The surface this nanobody covers is mostly loops, with some helix alongside, and belongs to the LppP/LprE lipoprotein of Corynebacterium humireducens.

Target sequence: MRRLLPALALPLLLVACADAEHCGVDTEAAAIHDNIHRVPPPTLEGEGWEYYGHSDYDPCADLSYAVVFVTGSTHAQKQNQIMLFHRGEYLGVGLLAPQVYRHWEGDGQEVHVRLIDYEAMEADGAPNAAAANYEVDLTFRWNGERVEPVGRIPNLGHAE

Starting nanobody: QVQLVESGGGLVQAGGSLRLSCAASGYTSSIYYMGWFRQAPGKEREGVAAMILRDGRTLYADSVKGRFTISRDKGKNTVYLQMDSLKPEDTATYYCAANTARSIGYFRFQWGQGTQVTVSS

Co-folded model of the target and the binder:
């Protein structure tokens, strides 16, 4: 029987830290490739996701991201999705439905994104050429237990 | 084009239950997800529950987890929101909404007319 060391000491000192000891941004991490199939599908039937290296994935970060784009898409398709990770574990996506994210930046605790607000465009009757005037900011924040969205969620989106 | 028709709202005592329905018709093959939003007077619209129709994946607001359940009638493009253990703070107009895929890079949103849910103590 292992008495484990007294239960109180064990959480500090475990084998479970092996991956955490390999800190640092790793845009080629297996965690990204192994989990891309879990991302909800693109809006177009028959399409999937492809990873092109846009990430700050870090197994030691409280929150980090990877961006995936519609498989075989050219610049013109632009539909994409944000994968989120907590200390190496895949958590899910930022918003349930795919978006057109135009900017993404993480600091190990928060992921700041900017995306096209098609809901606002529709309300204003704006043409697609005006899309750059409808970019809005949204932040995903690790709050100690889960990812919390900060800001208004556009496009009738649902945060995890 | 997609049309959404809601039903099932009403007045109920705290602790009670209601079931909302949303039937989609028209070009329903374009629907990516359907979901429920609510808005109380003086408050911002809040997402309540959603389902991706292609794979059945669901998501709930923290405030309703364990009390509300979204489901669908397979073969009919109808989603339901079963609301149990209702509280006065659940009082709101509830809207069914759908996100539809029309073409690459274009998102469209369809709204139901809204149905009032009032929870009295």
């Amino acid at each position: 029987m292992r008495r484990l060391l007294p239960a109180l000491a064990l959480p500090l000192l475990l084998v479970a830290c092996a991956d955490a000891e390999h800190c640092g941004v790793d845009t080629e991490a297996a965690a990204i490739h192994d989990n891309i199939h879990r991302v909800p599908p693109p809006t177009l039937e028959g399409e999937g996701w492809e990873y092109y290296g846009h990430s700050d994935y870090d197994p030691c970060a409280d929150l980090s991201y990877a961006v995936v784009f519609v498989t075989g898409s050219t610049h013109a398709q632009k539909q994409n999705q944000i994968m989120l990770f907590h200390r190496g574990e895949y958590l899910g996506v930022g918003l349930l439905a795919p978006q057109v994210y135009r900017h993404w930046e993480g600091d190990g605790q928060e992921v700041h994104v900017r995306l096209i607000d098609y809901e606002a465009m529709e309300a204003d009757g704006a043409p697609n050429a005006a899309a750059a005037n409808y970019e809005v900011d949204l932040t995903f924040r690790w709050n100690g237990e889960r990812v919390e969205p900060v800001g208004r969620i556009p496009n009738l989106g649902h945060a995890e | 084009q997609v049309q959404l028709v809601e039903s099932g709202g009403g007045l109920v005592q705290a602790g009670g239950s209601l079931r909302l329905s949303c039937a989609a018709s028209g070009y329903t093959s374009s629907i990516y997800y359907m979901g429920w939003f609510r808005q109380a007077p003086g408050k911002e619209r809040e997402g309540v529950a959603a389902m991706i129709l292609r794979d059945g994946r669901t998501l709930y607001a923290d405030s309703v987890k364990g009390r509300f359940t979204i489901s669908r009638d397979k073969g009919k493009n109808t989603v339901y929101l079963q609301m149990d253990s209702l509280k006065p703070e659940d009082t709101a107009t509830y809207y069914c909404a759908a996100n539809t895929a029309r073409s690459i890079g274009y998102f469209r949103f369809q709204w139901g007319q809204g149905t009032q849910v009032t929870v009295s103590s």

Residues are numbered sequentially along each chain, without an antibody scheme. Every structure and outcome here is a computer prediction, and none is measured. Each variant is built on, and compared with, the best design so far.

## Variant 1: position 97

With p.Ala97Ile in the binder's CDR3, the design ranks about the same. Alanine only grazes the target's Leu156, while the larger isoleucine packs against it. The extra hydrophobic contact brings no evident benefit, and alanine stays.

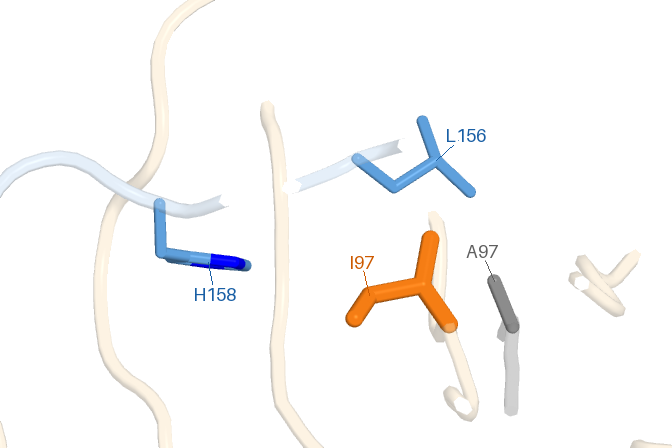
The p.Ala97Ile change beside target Leu156 and His158, with the old side chain gray, the new one orange and target residues blue. Throughout, dashed lines are the polar contacts of just the one model drawn; some don't hold up in repeat predictions, and the text doesn't count them.

## Variant 2: positions 57 and 106

Combining p.Arg57Thr in CDR2 with p.Tyr106Glu in CDR3 lifts the design above the starting nanobody. Arginine lies against target Pro40 and hydrogen-bonds to the backbone of target Arg38, whereas threonine just brushes target Leu96. Tyrosine rests on target Asn128, but glutamate finds no lasting partner. Lost contacts don't explain a gain, and neither change can be credited alone. Both carry forward.

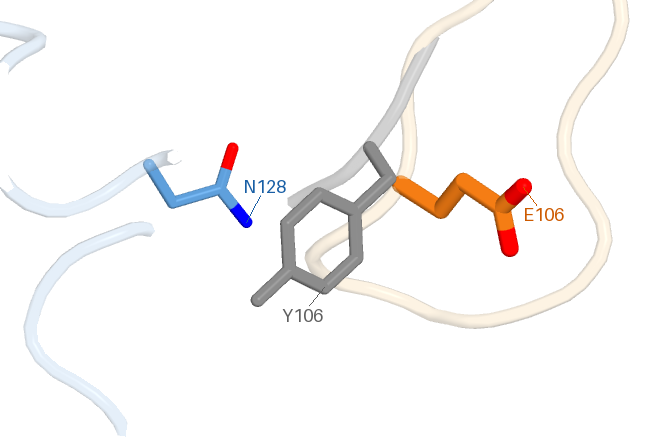
The p.Tyr106Glu change near target Asn128.

## Variant 3: positions 50 and 52

The CDR2 pair p.Ala50Ser and p.Ile52Val ranks lower. Serine keeps alanine's contact with target His158 and adds a hydrogen bond. Valine, a carbon shorter than isoleucine, holds on to target Leu96 but loses Pro40. Binder Arg45 also loses its salt bridge to target Glu119. The new bond may not repay these losses, and the pair is dropped.

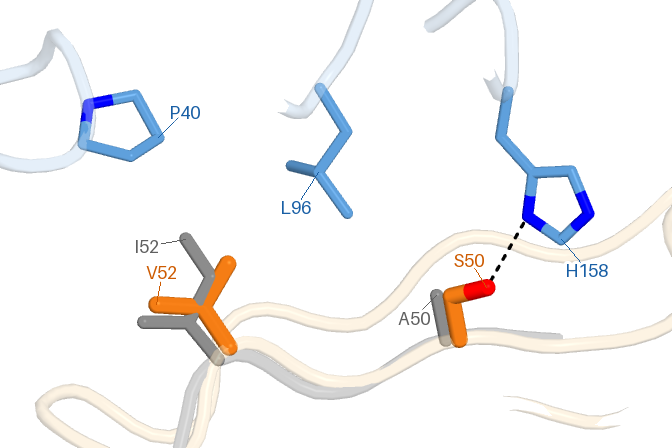
The p.Ala50Ser and p.Ile52Val changes with target Pro40, Leu96 and His158.

## Variant 4: position 59

After p.Leu59Gly in CDR2, the design is more likely to bind, by the model. Leucine presses against target Leu96, His158, Ala159 and Glu160, which glycine hardly reaches. Meanwhile, binder Tyr33 gains a hydrogen bond to the His158 backbone, and binder Thr57 settles onto Leu96. Removing bulk may let these neighbors sit closer. Glycine is kept.

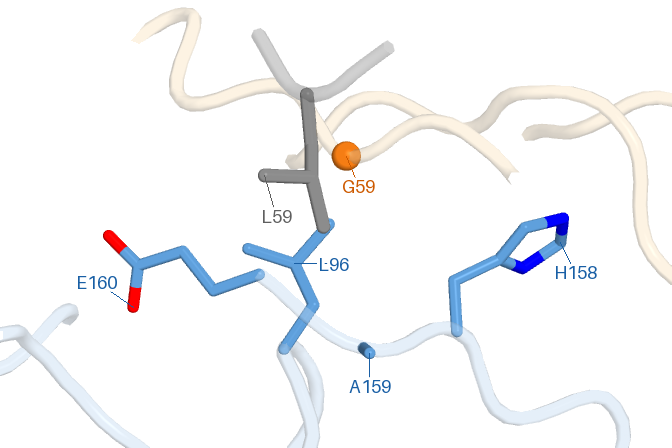
The p.Leu59Gly change with target Leu96, His158, Ala159 and Glu160.

## Variant 5: positions 51 and 57

Making p.Met51Leu and p.Thr57Asn in CDR2 leaves the ranking essentially unchanged. Methionine's faint contact with target Leu96 disappears, and the more polar asparagine only skims target Pro40 and Leu96, where threonine packs. Binder Tyr33 trades hydrogen bonds to the target backbone at Leu156 and His158 for one at Asn155. The shifts may cancel out, and neither change is retained.

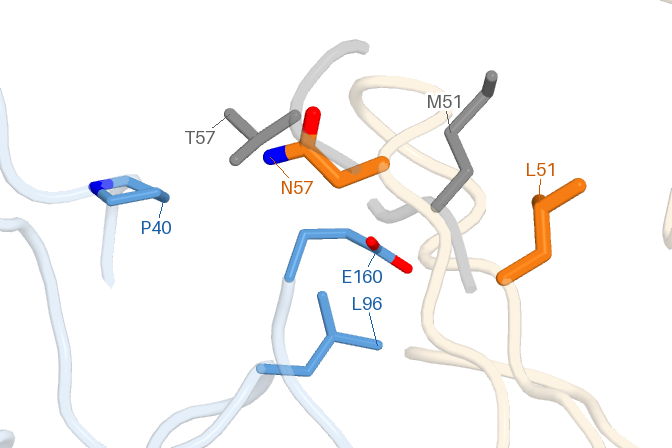
The p.Thr57Asn and p.Met51Leu changes near target Pro40, Leu96 and Glu160.

## Variant 6: positions 32 and 97

A variant with p.Tyr32Ile in CDR1 and p.Ala97Tyr in CDR3 scores far below the best design so far. Isoleucine keeps target Thr43 but gives up tyrosine's packing on target Ala97 and Pro98 and its hydrogen bond to the Pro41 backbone. The new Tyr97 bonds to the backbone of target Leu156, while binder Tyr33 loses its own bond there. The big ring may displace Tyr33, though either change could be responsible. Both are discarded.

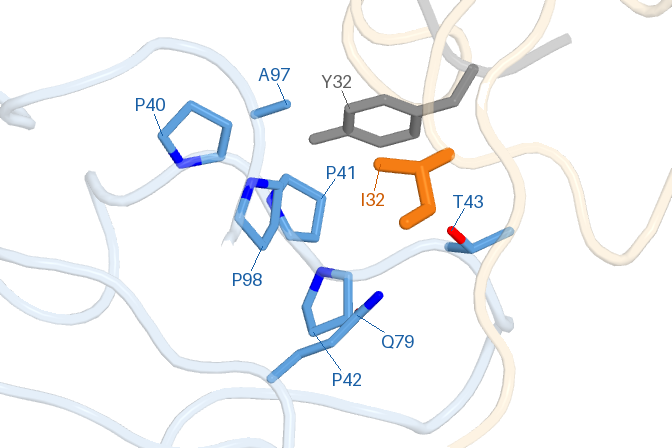
The p.Tyr32Ile change among target residues including Pro41, Thr43, Ala97 and Pro98.

## Variant 7: positions 58 and 99

Together, p.Thr58Val in CDR2 and p.Asn99Arg in CDR3 rank higher. Valine, like threonine, has little contact with the target. Asparagine merely grazes target Ala97 and Asn155, while the longer arginine packs on Ala97 and Leu156 and hydrogen-bonds to the Pro98 backbone. Binder Ile52 also picks up target Pro41 and Ala97, though binder Tyr32 loses contacts. The added packing may help, but the credit cannot be divided. Both changes are adopted.

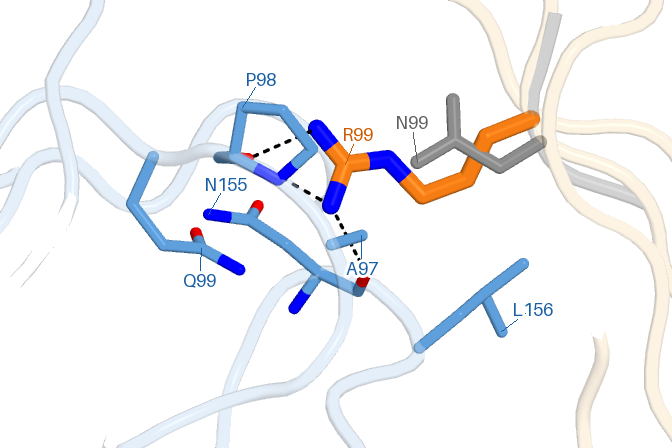
The p.Asn99Arg change with target Ala97, Pro98, Asn155 and Leu156.

## Variant 8: positions 55 and 57

With p.Asp55Met and p.Thr57Leu in CDR2, the design is much less likely to bind, by the model. Beforehand, aspartate rests on target Pro41 and threonine on Pro40. Afterward, the nanobody cannot be placed with confidence, so there are no new contacts to interpret. Bulkier side chains might crowd the prolines, but that is a guess. Neither stays.

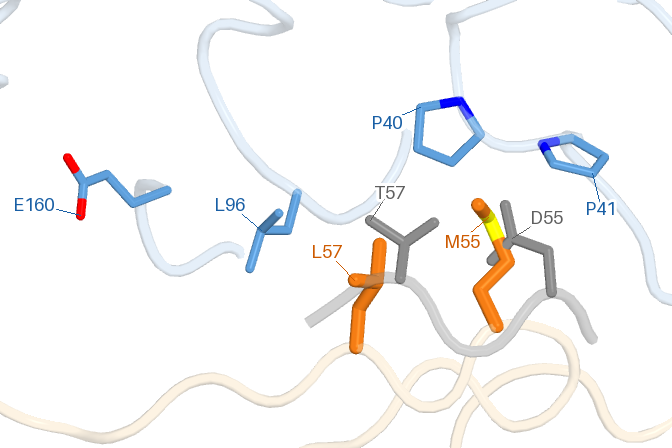
The p.Asp55Met and p.Thr57Leu changes near target Pro40, Pro41, Leu96 and Glu160.

## Variant 9: positions 32 and 99

Pairing p.Tyr32Arg in CDR1 with p.Arg99Ser in CDR3 lowers the ranking. Arg32 retains tyrosine's packing on target Thr43 and adds a hydrogen bond to its backbone. Serine keeps none of Arg99's contacts, and binder Tyr33 loses its hold on target Leu96 and the Leu156 backbone. That disturbance may matter, but its source is unclear. The pair is set aside.

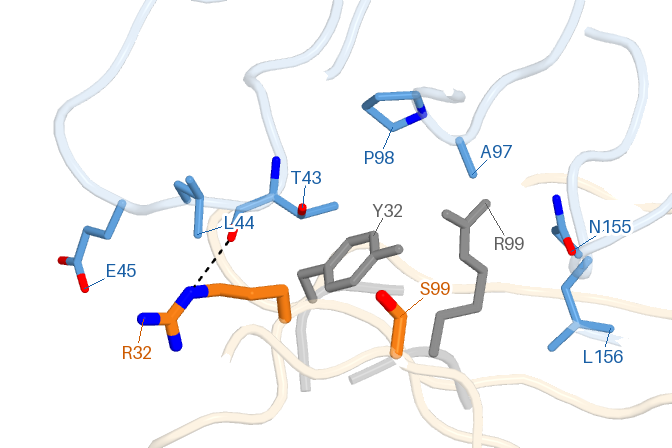
The p.Tyr32Arg and p.Arg99Ser changes with target residues including Thr43, Ala97, Pro98 and Leu156.

## Variant 10: position 98

The single CDR3 change p.Ala98Asp scores below the best design so far. Both side chains only brush target Leu156, but farther away, binder Ile52 loses target Pro41 and Ala97. A charge beside a hydrophobic patch may be costly, or it may reshape the loop. Alanine remains.

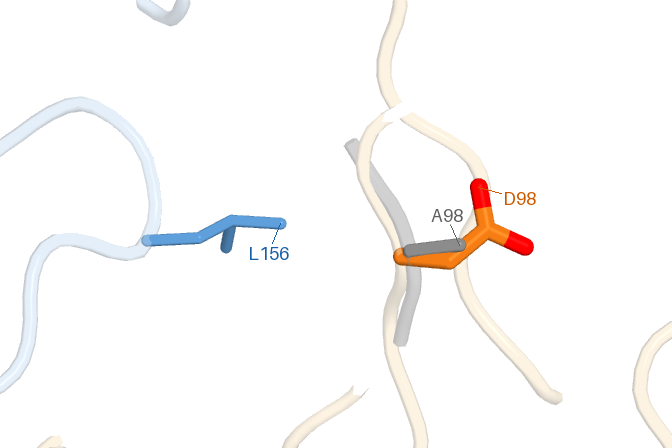
The p.Ala98Asp change beside target Leu156.

## Variant 11: position 109

Adding a hydroxyl through p.Phe109Tyr in CDR3 sends the design far down the ranking. Both rings pack against target Tyr118, Glu119, Asn155 and Leu156, but this position's backbone hydrogen bond to target Glu122 disappears. The site may be too snug for a hydroxyl, which gains no hydrogen bond to the target. Phenylalanine stays.

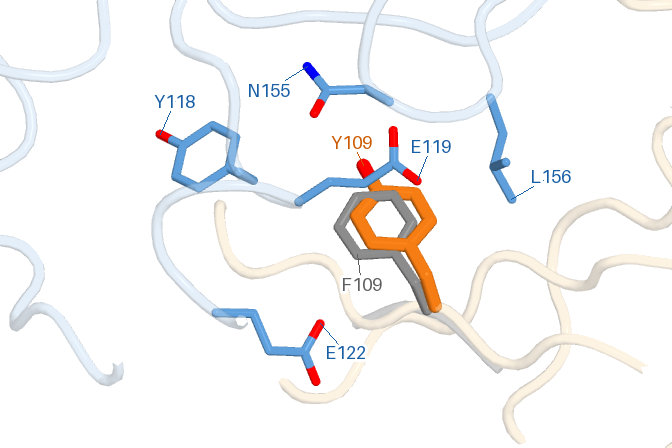
The p.Phe109Tyr change with target Tyr118, Glu119, Glu122, Asn155 and Leu156.

## Variant 12: position 99

With p.Arg99Gly in CDR3, the design ranks higher. Arginine's contacts with target Ala97, Pro98 and Leu156 vanish, and glycine makes no stable replacements, while binder Ile104 gains packing on target Gln79. Glycine's backbone freedom may let the loop settle better. Arginine's contacts are evidently dispensable, so their loss alone is unlikely to explain variant 9. Glycine carries forward.

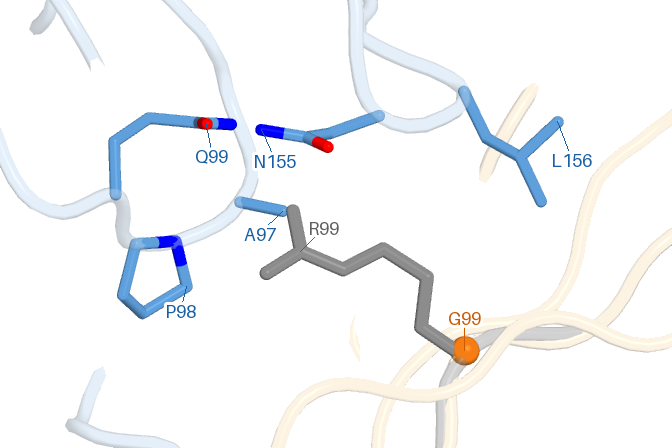
The p.Arg99Gly change near target Ala97, Pro98, Asn155 and Leu156.

## Variant 13: positions 97 and 107

The CDR3 combination of p.Ala97Ile and p.Phe107Asp ranks far lower. Isoleucine packs on target Leu156, as alanine now does. Phenylalanine lies against target Gln79, Val100 and Tyr118, all of which the small, charged aspartate abandons. Since p.Ala97Ile alone is neutral in variant 1, losing the ring is the likelier cause. Neither change is kept.

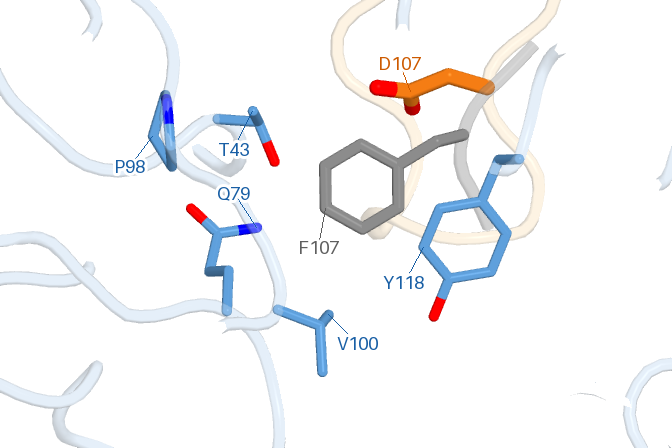
The p.Phe107Asp change with target residues including Gln79, Val100 and Tyr118.

## Variant 14: position 109

By the model, p.Phe109Leu in CDR3 makes binding much less likely. Leucine preserves the packing on target Glu119 and Leu156 and the backbone bond to Glu122, but misses Tyr118 and Asn155. Alongside the tyrosine result, this suggests a site closely matched to phenylalanine's size and flat, nonpolar ring. Leucine is rejected.

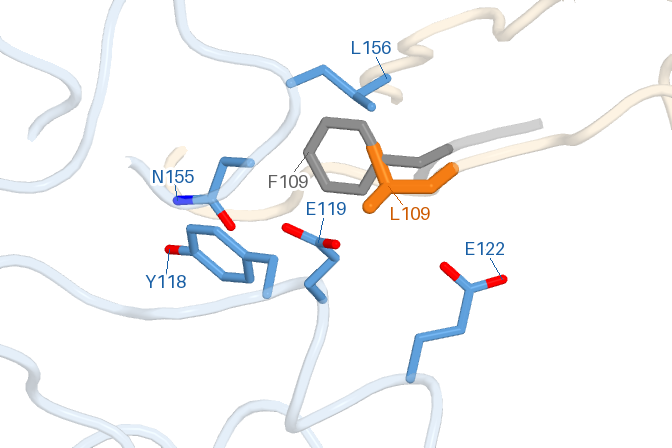
The p.Phe109Leu change with target Tyr118, Glu119, Glu122, Asn155 and Leu156.

## Variant 15: positions 55 and 105

A design carrying p.Asp55Tyr in CDR2 and p.Gly105Leu in CDR3 scores about level with the best design so far. Tyrosine packs on target Pro41, just as aspartate does, and leucine firms up glycine's light touch on target Gln77. Binder Tyr32 gains contacts while Tyr33 loses some, perhaps balancing out. Bulk at position 55 is thus tolerable here, which weakens it as an explanation for variant 8. Neither change is adopted.

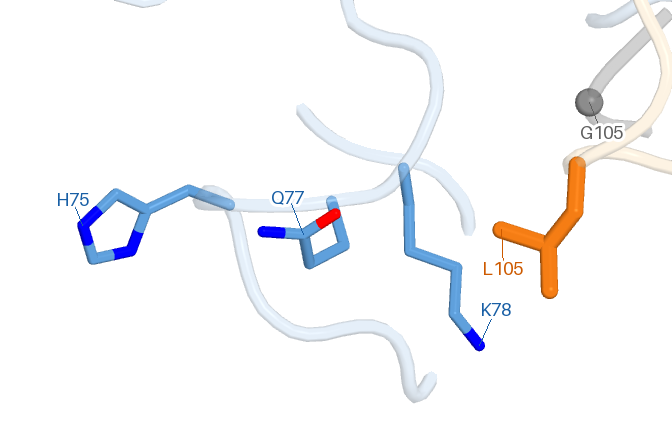
The p.Gly105Leu change near target His75, Gln77 and Lys78.

## Variant 16: positions 58 and 59

Restoring the original CDR2 residues with p.Val58Thr and p.Gly59Leu ranks far lower. Threonine loses valine's faint contact with target Leu96, while leucine again presses on target Leu96, His158, Ala159 and Glu160. Binder Ile52 loses target Ala97, and binder Ile104 loses its backbone bond to target Gln79. As variant 4 suggests, leucine may prop the surfaces apart, though threonine could contribute. Both reversions are dropped.

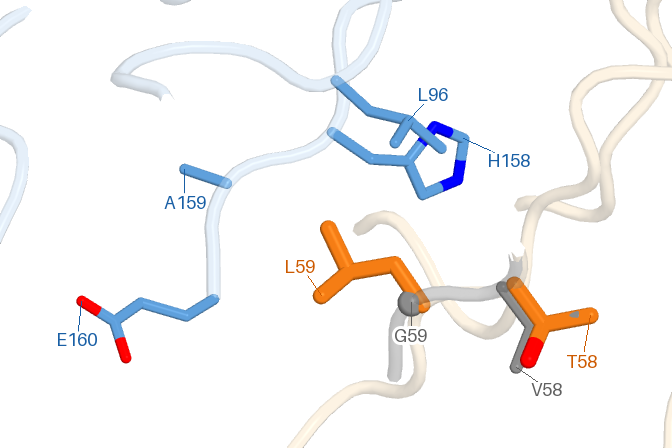
The p.Gly59Leu and p.Val58Thr changes with target Leu96, His158, Ala159 and Glu160.

## What this target wants

The overall best is variant 12, which ranks far above the start and has a confidently predicted interface. Relative to the starting nanobody, it carries p.Arg57Thr, p.Thr58Val, p.Leu59Gly, p.Asn99Gly and p.Tyr106Glu.

Final sequence: QVQLVESGGGLVQAGGSLRLSCAASGYTSSIYYMGWFRQAPGKEREGVAAMILRDGTVGYADSVKGRFTISRDKGKNTVYLQMDSLKPEDTATYYCAAGTARSIGEFRFQWGQGTQVTVSS

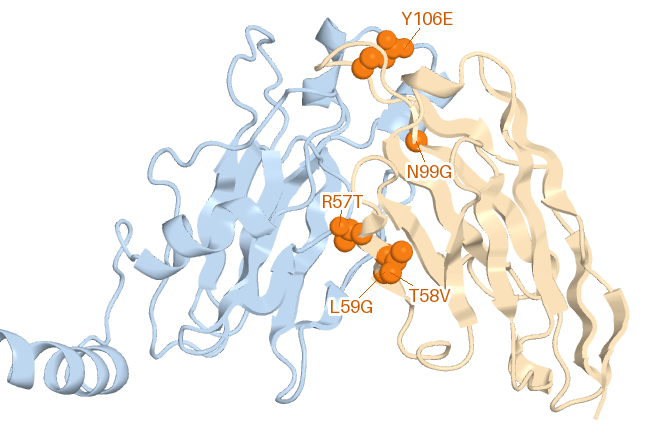
The final complex, with the target pale blue, the binder pale orange and side chains that differ from the start as orange spheres.

The predictions favor aromatic packing around target Tyr118: phenylalanine at binder position 109 and, on less direct evidence, at 107. Binder Tyr33, Phe37 and Trp111 cover target Leu156, and salt bridges link binder Asp62 and Lys65 to target Arg146 and Glu160, though none of these binder residues is varied here. Hydrophobic Ile52 spans target Pro40, Pro41, Leu96 and Ala97, with a compact Thr57 beside it.

Elsewhere, the model prefers room to extra contact, with glycine at binder positions 59 and 99. It disfavors leucine at 59, aspartate at 98, tyrosine or leucine at 109, and probably aspartate at 107. Both variants that replace binder Tyr32 also rank lower, though each carries another change, so keeping that ring is the cautious choice.